Designing a nanobody against the HicB family antitoxin of Chromatium okenii

This site on the Chromatium okenii HicB family antitoxin mixes several kinds of chemistry. Acidic loops, a strand offering backbone hydrogen bonds and a partly hydrophobic helix all have to be accommodated by the loops of one nanobody. Every structure and binding outcome here is predicted by a model rather than measured.

Target sequence: MNTMIYRGYTAHVEYDERDQILFGRVLGIKAIIGFHGETVAELRQDFENAIDFMIEDCHKNGKNPEQPVDGKIMLDVPPEVHGAVLVAVQTAGTSLNQWAAKEPLIYLMFSTLPF

Starting nanobody: QVQLVESGGGLVQAGGSLRLSCAVSGRIPRISPMGWFRQAPGKEREFVATIRGIEGITLYADSVKGRFTISRDTAKNMVFLQMNSLKIEDTALYYCAVGLGGYYSGSLSPERYDYWGQGTQVTVSS

The two are predicted to dock like this:
Amino acid sequence: MNTMIYRGYTAHVEYDERDQILFGRVLGIKAIIGFHGETVAELRQDFENAIDFMIEDCHKNGKNPEQPVDGKIMLDVPPEVHGAVLVAVQTAGTSLNQWAAKEPLIYLMFSTLPF
Amino acid sequence: QVQLVESGGGLVQAGGSLRLSCAVSGRIPRISPMGWFRQAPGKEREFVATIRGIEGITLYADSVKGRFTISRDTAKNMVFLQMNSLKIEDTALYYCAVGLGGYYSGSLSPERYDYWGQGTQVTVSS
């Protein structure tokens, strides 16, 4: 995965051929935090500055910054869905966590790009 | 290195319309945020609208939602503000701005914008 992490925030990074720059978006929060740079060093600096700015801006306005995701999800599903998922996991020869992470990640990569 | 030139301001009656234009010289990535701010005499500069990201995501101040529309032409490095149903309270010097660094969609602050134009005056009369 093409990711960067700073202060617990994870971002996805890509190359944009049209502008010939690297760019990124923070994942797992409602707000949109974007950053870019022409080198890896510039990209990382802009990422860290954008996170620091978001935290400072929230503080100035009496808001709590959105917290980074911790990778844990609690789901309540109908029993028939639960059973189907367990069968799918067993058939794939993998774990529930690995199966669940693989399928939603593939969907997100093709259905929605950086928030 | 980046210069911004606003145009399209003027005197207009309340209820009327104006279209502001901003020409941006120099190289800017499409991801860079572009926006409009305004300043009435004796007041602080306030956010009006921004368009950002490759997708062209827009955000508007509550006071202008439904009346103003921001748009851009990335091939020509231009940003526009269509202002409809103008009110006396919209009278201000309008500034175009561009940011070259990272952005946060929850902030209306001008401090993330690196380059500013000289402004174009919009005066709304009764």

The first step changes binder glycine 101 to aspartate in CDR3, where the glycine only grazes target His36 and Asp46. On a quick pass, the prediction looks binding-neutral, so the starting design remains the running best. Asp101 sits near the like charge of target Asp46, and binder Arg27 loses its links to target Asp19 and Glu38. The contacts don't explain why this is tolerated.

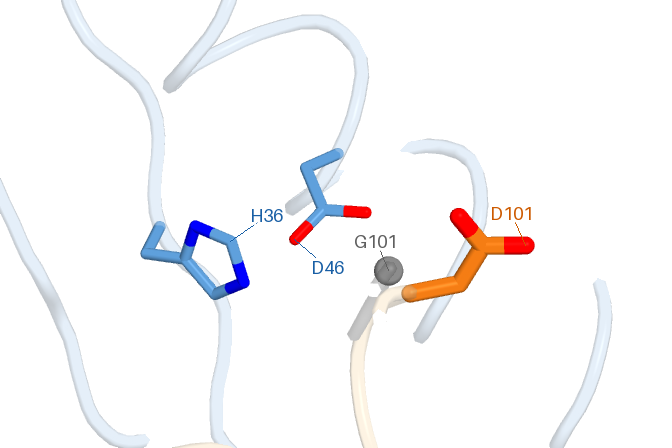
Glycine 101 to aspartate, with the old residue in gray, the new in orange and target His36 and Asp46 in blue. Throughout, dashed lines are the polar contacts of just the one model drawn; only those that persist from model to model count as bonds in the text.

Next comes proline 29 to phenylalanine in CDR1, where the proline rests against target Ile21. With this change, the predicted association improves, and the variant becomes the running best. Phe29 keeps that contact and also reaches target Asp19, His36 and Glu38, so the larger ring probably covers surface that proline leaves open.

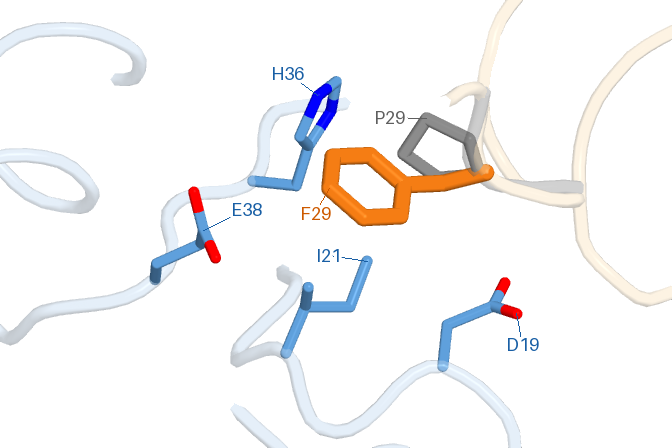
Proline 29 to phenylalanine, with target Asp19, Ile21, His36 and Glu38.

Also in CDR1, serine 32 to asparagine replaces a residue that just brushes target His36. This variant's modelled grip is much tighter, and the running best now carries Phe29 and Asn32. Asn32 still only brushes the histidine, while binder Phe29 leaves target Glu38, binder Glu55 loses its salt bridge to target Arg25, and binder Tyr103 no longer presses against target Gly34. These contacts don't explain the gain, though asparagine might favor a useful loop shape.

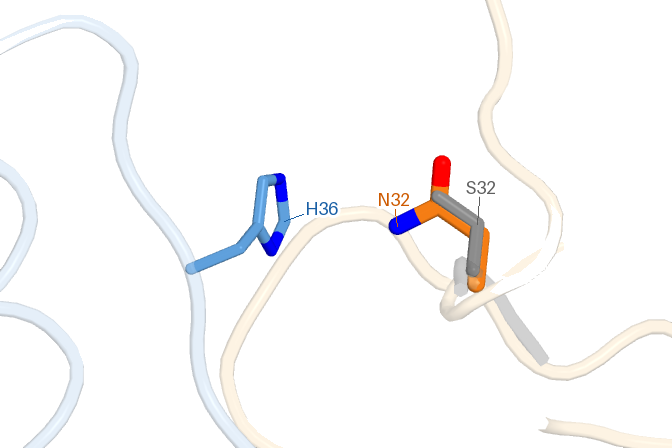
Serine 32 to asparagine, beside target His36.

Arginine 27 to leucine alters a CDR1 residue that forms a salt bridge with target Glu38. The change is predicted to render the nanobody far less potent at binding, and it is dropped. Leu27 finds no lasting contact and the binding pose shifts, suggesting that the charge pair helps position the loop.

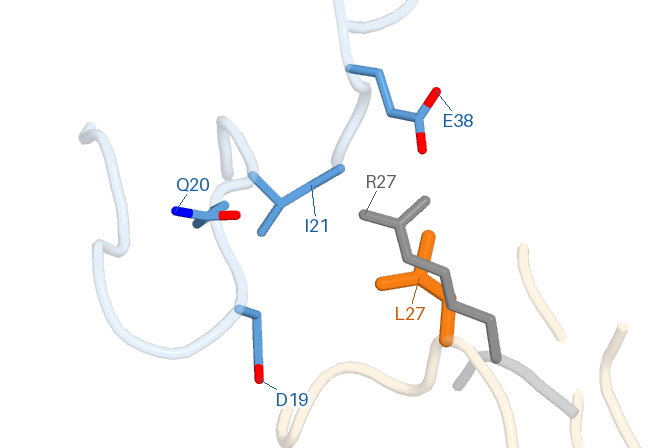
Arginine 27 to leucine, with target Asp19, Gln20, Ile21 and Glu38.

Isoleucine 31 to leucine swaps isomers where CDR1 lies against target Phe23 and His36. A quick look at the prediction says this hurts binding badly, so Ile31 stays. Leucine touches the same residues and some contacts appear elsewhere, but binder Phe29 comes off target His36. Isoleucine's branching may help seat that nearby ring.

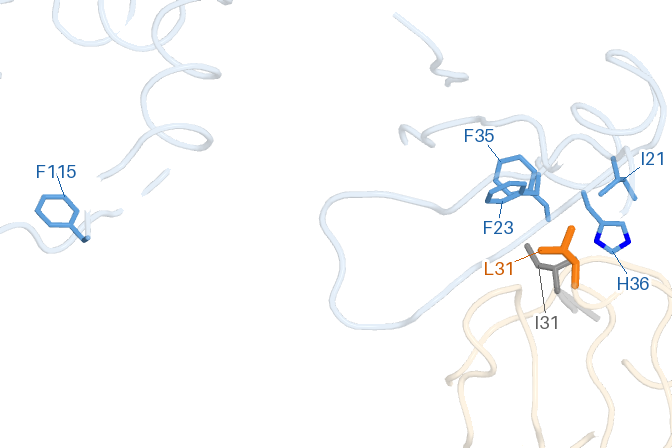
Isoleucine 31 to leucine, with target residues including Ile21, Phe23 and His36.

In CDR3, leucine 100 to isoleucine changes a residue whose backbone hydrogen-bonds to target His36. With isoleucine, the computed association seems to hold, and the running best is unchanged. Ile100 only skims the histidine, and binder Ser107 loses its hydrogen bond to target Asp57, so neither bond appears essential.

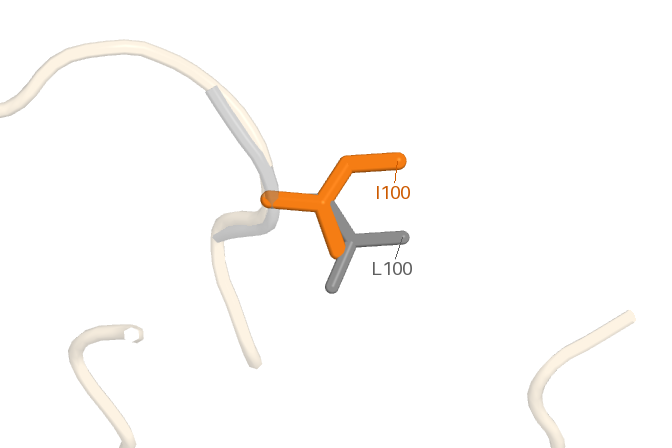
Leucine 100 to isoleucine, with no target residue near enough to draw.

Tyrosine 104 to tryptophan enlarges a CDR3 ring nestled among target Ala31, Ile33, Phe53, Met54, Asp57 and Cys58. The variant's predicted grip is much looser, and it is set aside. Tryptophan keeps these neighbors except Ala31, and binder Ser107 again loses its bond to target Asp57. Such modest differences hardly explain the drop, but the bulkier ring may fit awkwardly between strand and helix.

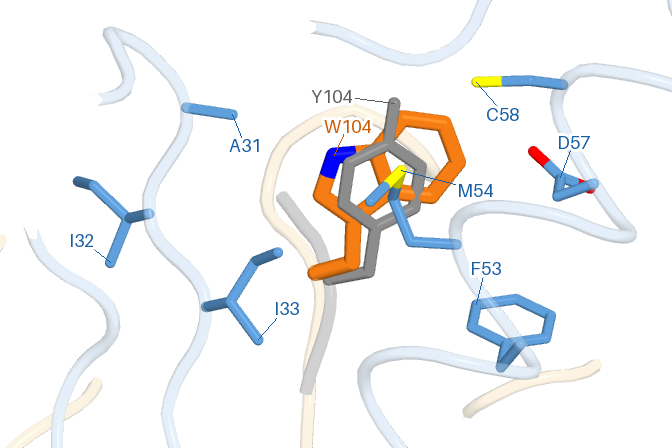
Tyrosine 104 to tryptophan, with target residues including Ala31, Ile33, Phe53 and Asp57.

Phenylalanine 29 to arginine puts a charge where the binder's ring meets target Asp19, Ile21 and His36. In the model this renders the binder far less potent, so Phe29 stays. Arg29 keeps the aspartate and isoleucine contacts, misses the histidine and pairs with target Glu38, which binder Arg27 gives up. The likely result is a relocated salt bridge at the price of aromatic packing.

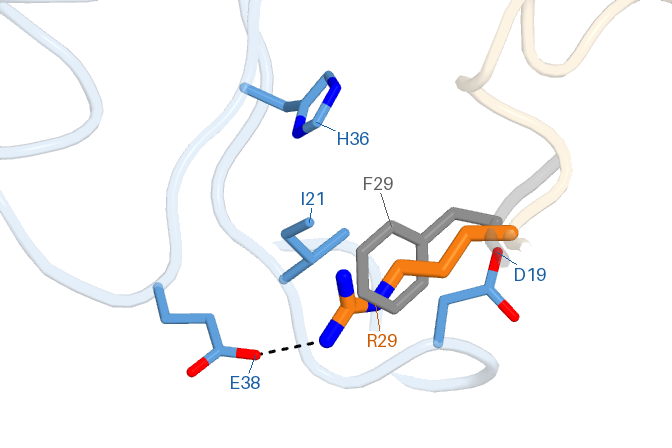
Phenylalanine 29 to arginine, with target Asp19, Ile21, His36 and Glu38.

The next step is arginine 112 to phenylalanine, at a CDR3 position leaning on target Phe53. At a glance, it hurts predicted binding, and it is not kept. Phe112 still meets that ring, but binder Ser107 no longer does. Arginine's flexible chain may share the helix surface more easily than a rigid aromatic group.

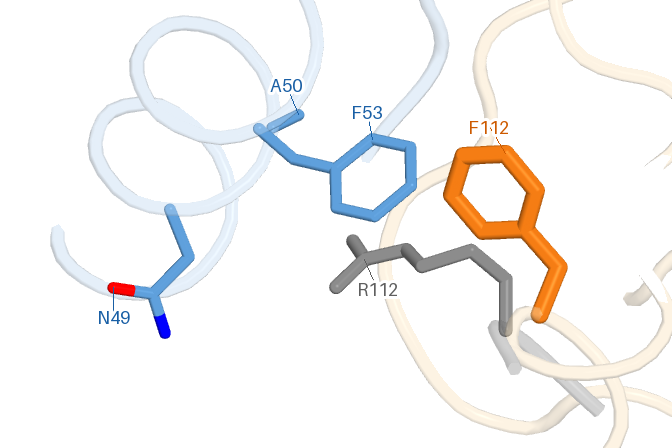
Arginine 112 to phenylalanine, with target Asn49, Ala50 and Phe53.

In CDR2, arginine 52 to lysine shortens a residue in glancing contact with target Ile32, Gly34, Phe35 and Phe115. With lysine, the modelled association deteriorates, so Arg52 remains. Lys52 has no persistent target contact, although binder Glu55 regains its bridge to target Arg25. Positive charge alone seems insufficient, and arginine's reach or flat guanidinium group may matter.

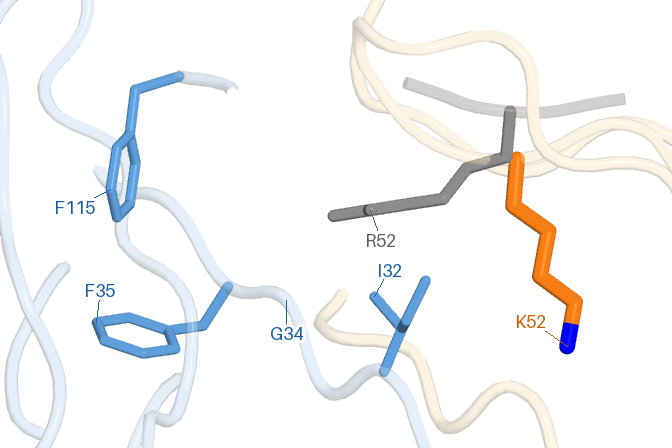
Arginine 52 to lysine, with target Ile32, Gly34, Phe35 and Phe115.

Arginine 27 to lysine keeps the charge at the binder position paired with target Glu38. This variant's expected grip is looser, and the running best stands. Lys27 holds no stable contact, while binder Phe29 now touches the glutamate. Lysine is perhaps too short to sustain the bridge, though its charge near acidic loops could explain why it costs less than leucine.

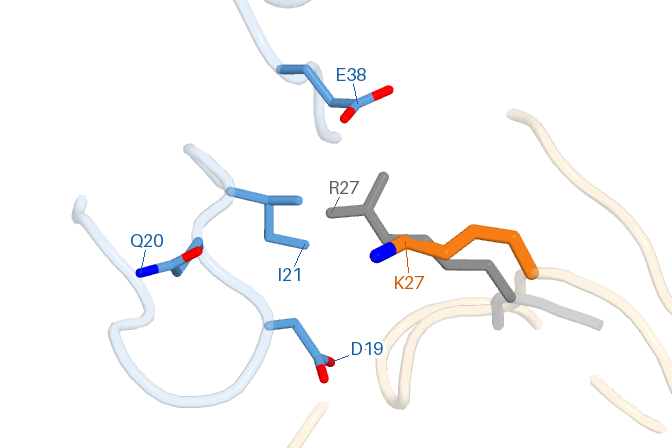
Arginine 27 to lysine, with target Asp19, Gln20, Ile21 and Glu38.

Tyrosine 104 to leucine puts a smaller, aliphatic side chain where the binder's ring spans target Ala31, Ile33 and the helix around Phe53. This leaves the nanobody far less potent in predicted binding, so Tyr104 stays. Leu104 merely grazes target Ile32, Ile33 and Gly34, and binder Ser107 loses target Phe53 and Asp57. Taken with tryptophan, this suggests a space suited to tyrosine's size and shape.

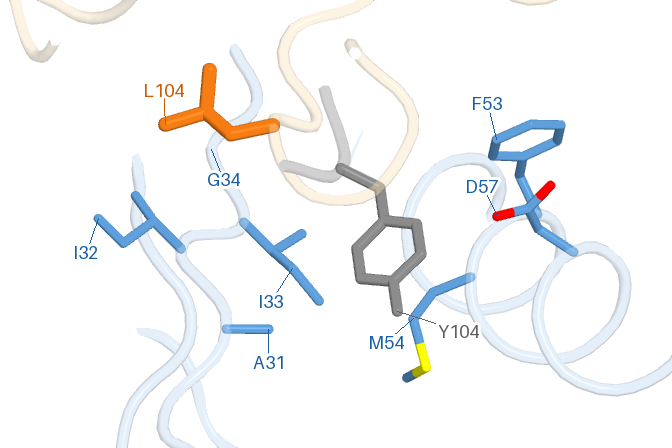
Tyrosine 104 to leucine, with target residues including Ile33, Phe53, Met54 and Asp57.

Next door, serine 105 to leucine changes a residue that touches target Ile32 and hydrogen-bonds to its backbone through both main chain and hydroxyl. The short verdict is a large loss of predicted binding, and the change is discarded. Leucine keeps the main-chain bond and the packing but cannot make the hydroxyl bond, and binder Tyr103 loses its contact with target Ile32. The missing hydroxyl and added bulk probably both contribute.

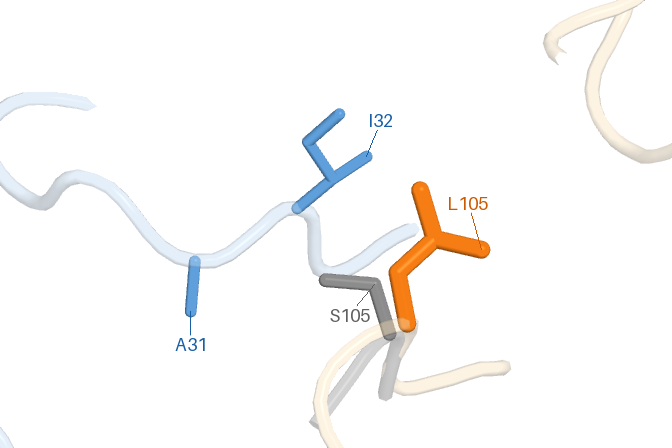
Serine 105 to leucine, with target Ala31 and Ile32.

Phenylalanine 29 to proline restores the binder's original residue, now alongside Asn32, in place of the ring touching target Asp19, Ile21 and His36. With proline, the computed association deteriorates sharply, so Phe29 is retained. Pro29 reaches the aspartate and isoleucine but not the histidine, and binder Arg27 trades target Glu38 for Asp19. As with Arg29, losing the histidine contact and the Arg27 bridge is a plausible cause.

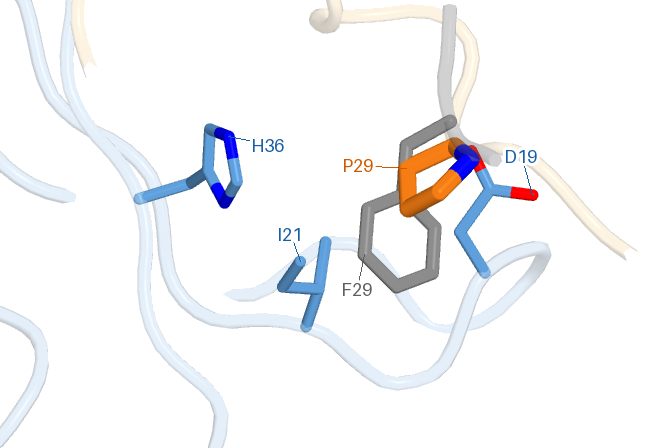
Phenylalanine 29 to proline, with target Asp19, Ile21 and His36.

Isoleucine 31 to tyrosine brings an aromatic ring to the binder position against target Phe23 and His36. The variant's predicted grip is far looser, and it is not carried forward. Tyr31 adds target Ile21 and a hydrogen bond to target Asp16, yet binder Phe29 loses target His36 and binder Arg30 loses its backbone bond to target Asp19. Like leucine, tyrosine seems to unsettle its neighbors.

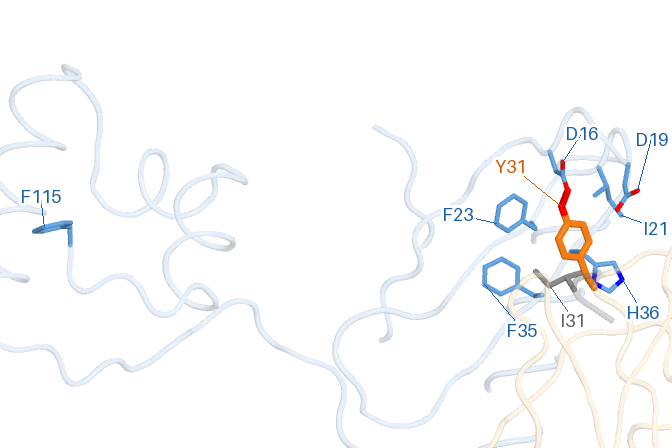
Isoleucine 31 to tyrosine, with target residues including Asp16, Ile21, Phe23 and His36.

Arginine 52 to isoleucine makes a hydrophobic position of the CDR2 residue that skirts target Ile32, Gly34, Phe35 and Phe115. This is predicted to render the binder less potent, and Arg52 stays. Ile52 settles against target Ile32 and contacts appear elsewhere, so the contacts don't account for the decline. As with lysine, arginine's length or head group may be missed.

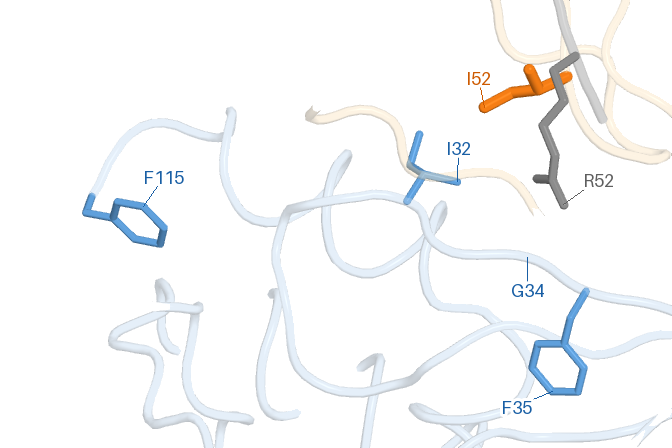
Arginine 52 to isoleucine, with target Ile32, Gly34, Phe35 and Phe115.

The overall best design combines proline 29 to phenylalanine with serine 32 to asparagine, and it is predicted to bind far better than the start.

Final nanobody: QVQLVESGGGLVQAGGSLRLSCAVSGRIFRINPMGWFRQAPGKEREFVATIRGIEGITLYADSVKGRFTISRDTAKNMVFLQMNSLKIEDTALYYCAVGLGGYYSGSLSPERYDYWGQGTQVTVSS

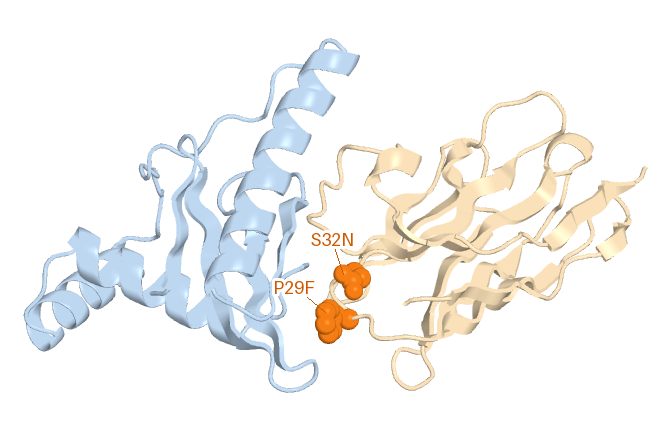
The final complex, with the target in pale blue, the binder in pale orange and its changed side chains, Phe29 and Asn32, as orange spheres.

In CDR1, the predictions favor arginines facing the acidic patch, with binder Arg27 at target Glu38 and binder Arg30, which is never varied, at target Asp16 and Asp19. They also favor phenylalanine at 29 reaching target His36, isoleucine at 31 against target Phe23, and asparagine at 32, although its role is unclear. In CDR3, they favor backbone pairing of binder Tyr103 and Ser105 with the target strand, a small hydroxyl side chain at 105, and tyrosine at 104 between strand and helix. Arginine is preferred at binder positions 52 and 112, while 100 and 101 tolerate the changes tried.

The predictions argue against resizing the binder's Tyr104, adding bulk at 105, disturbing Phe29 from position 31, or treating lysine as a stand-in for arginine. Several variants gain contacts and still lose predicted affinity, so check what a change does to its neighbors as well as what it touches.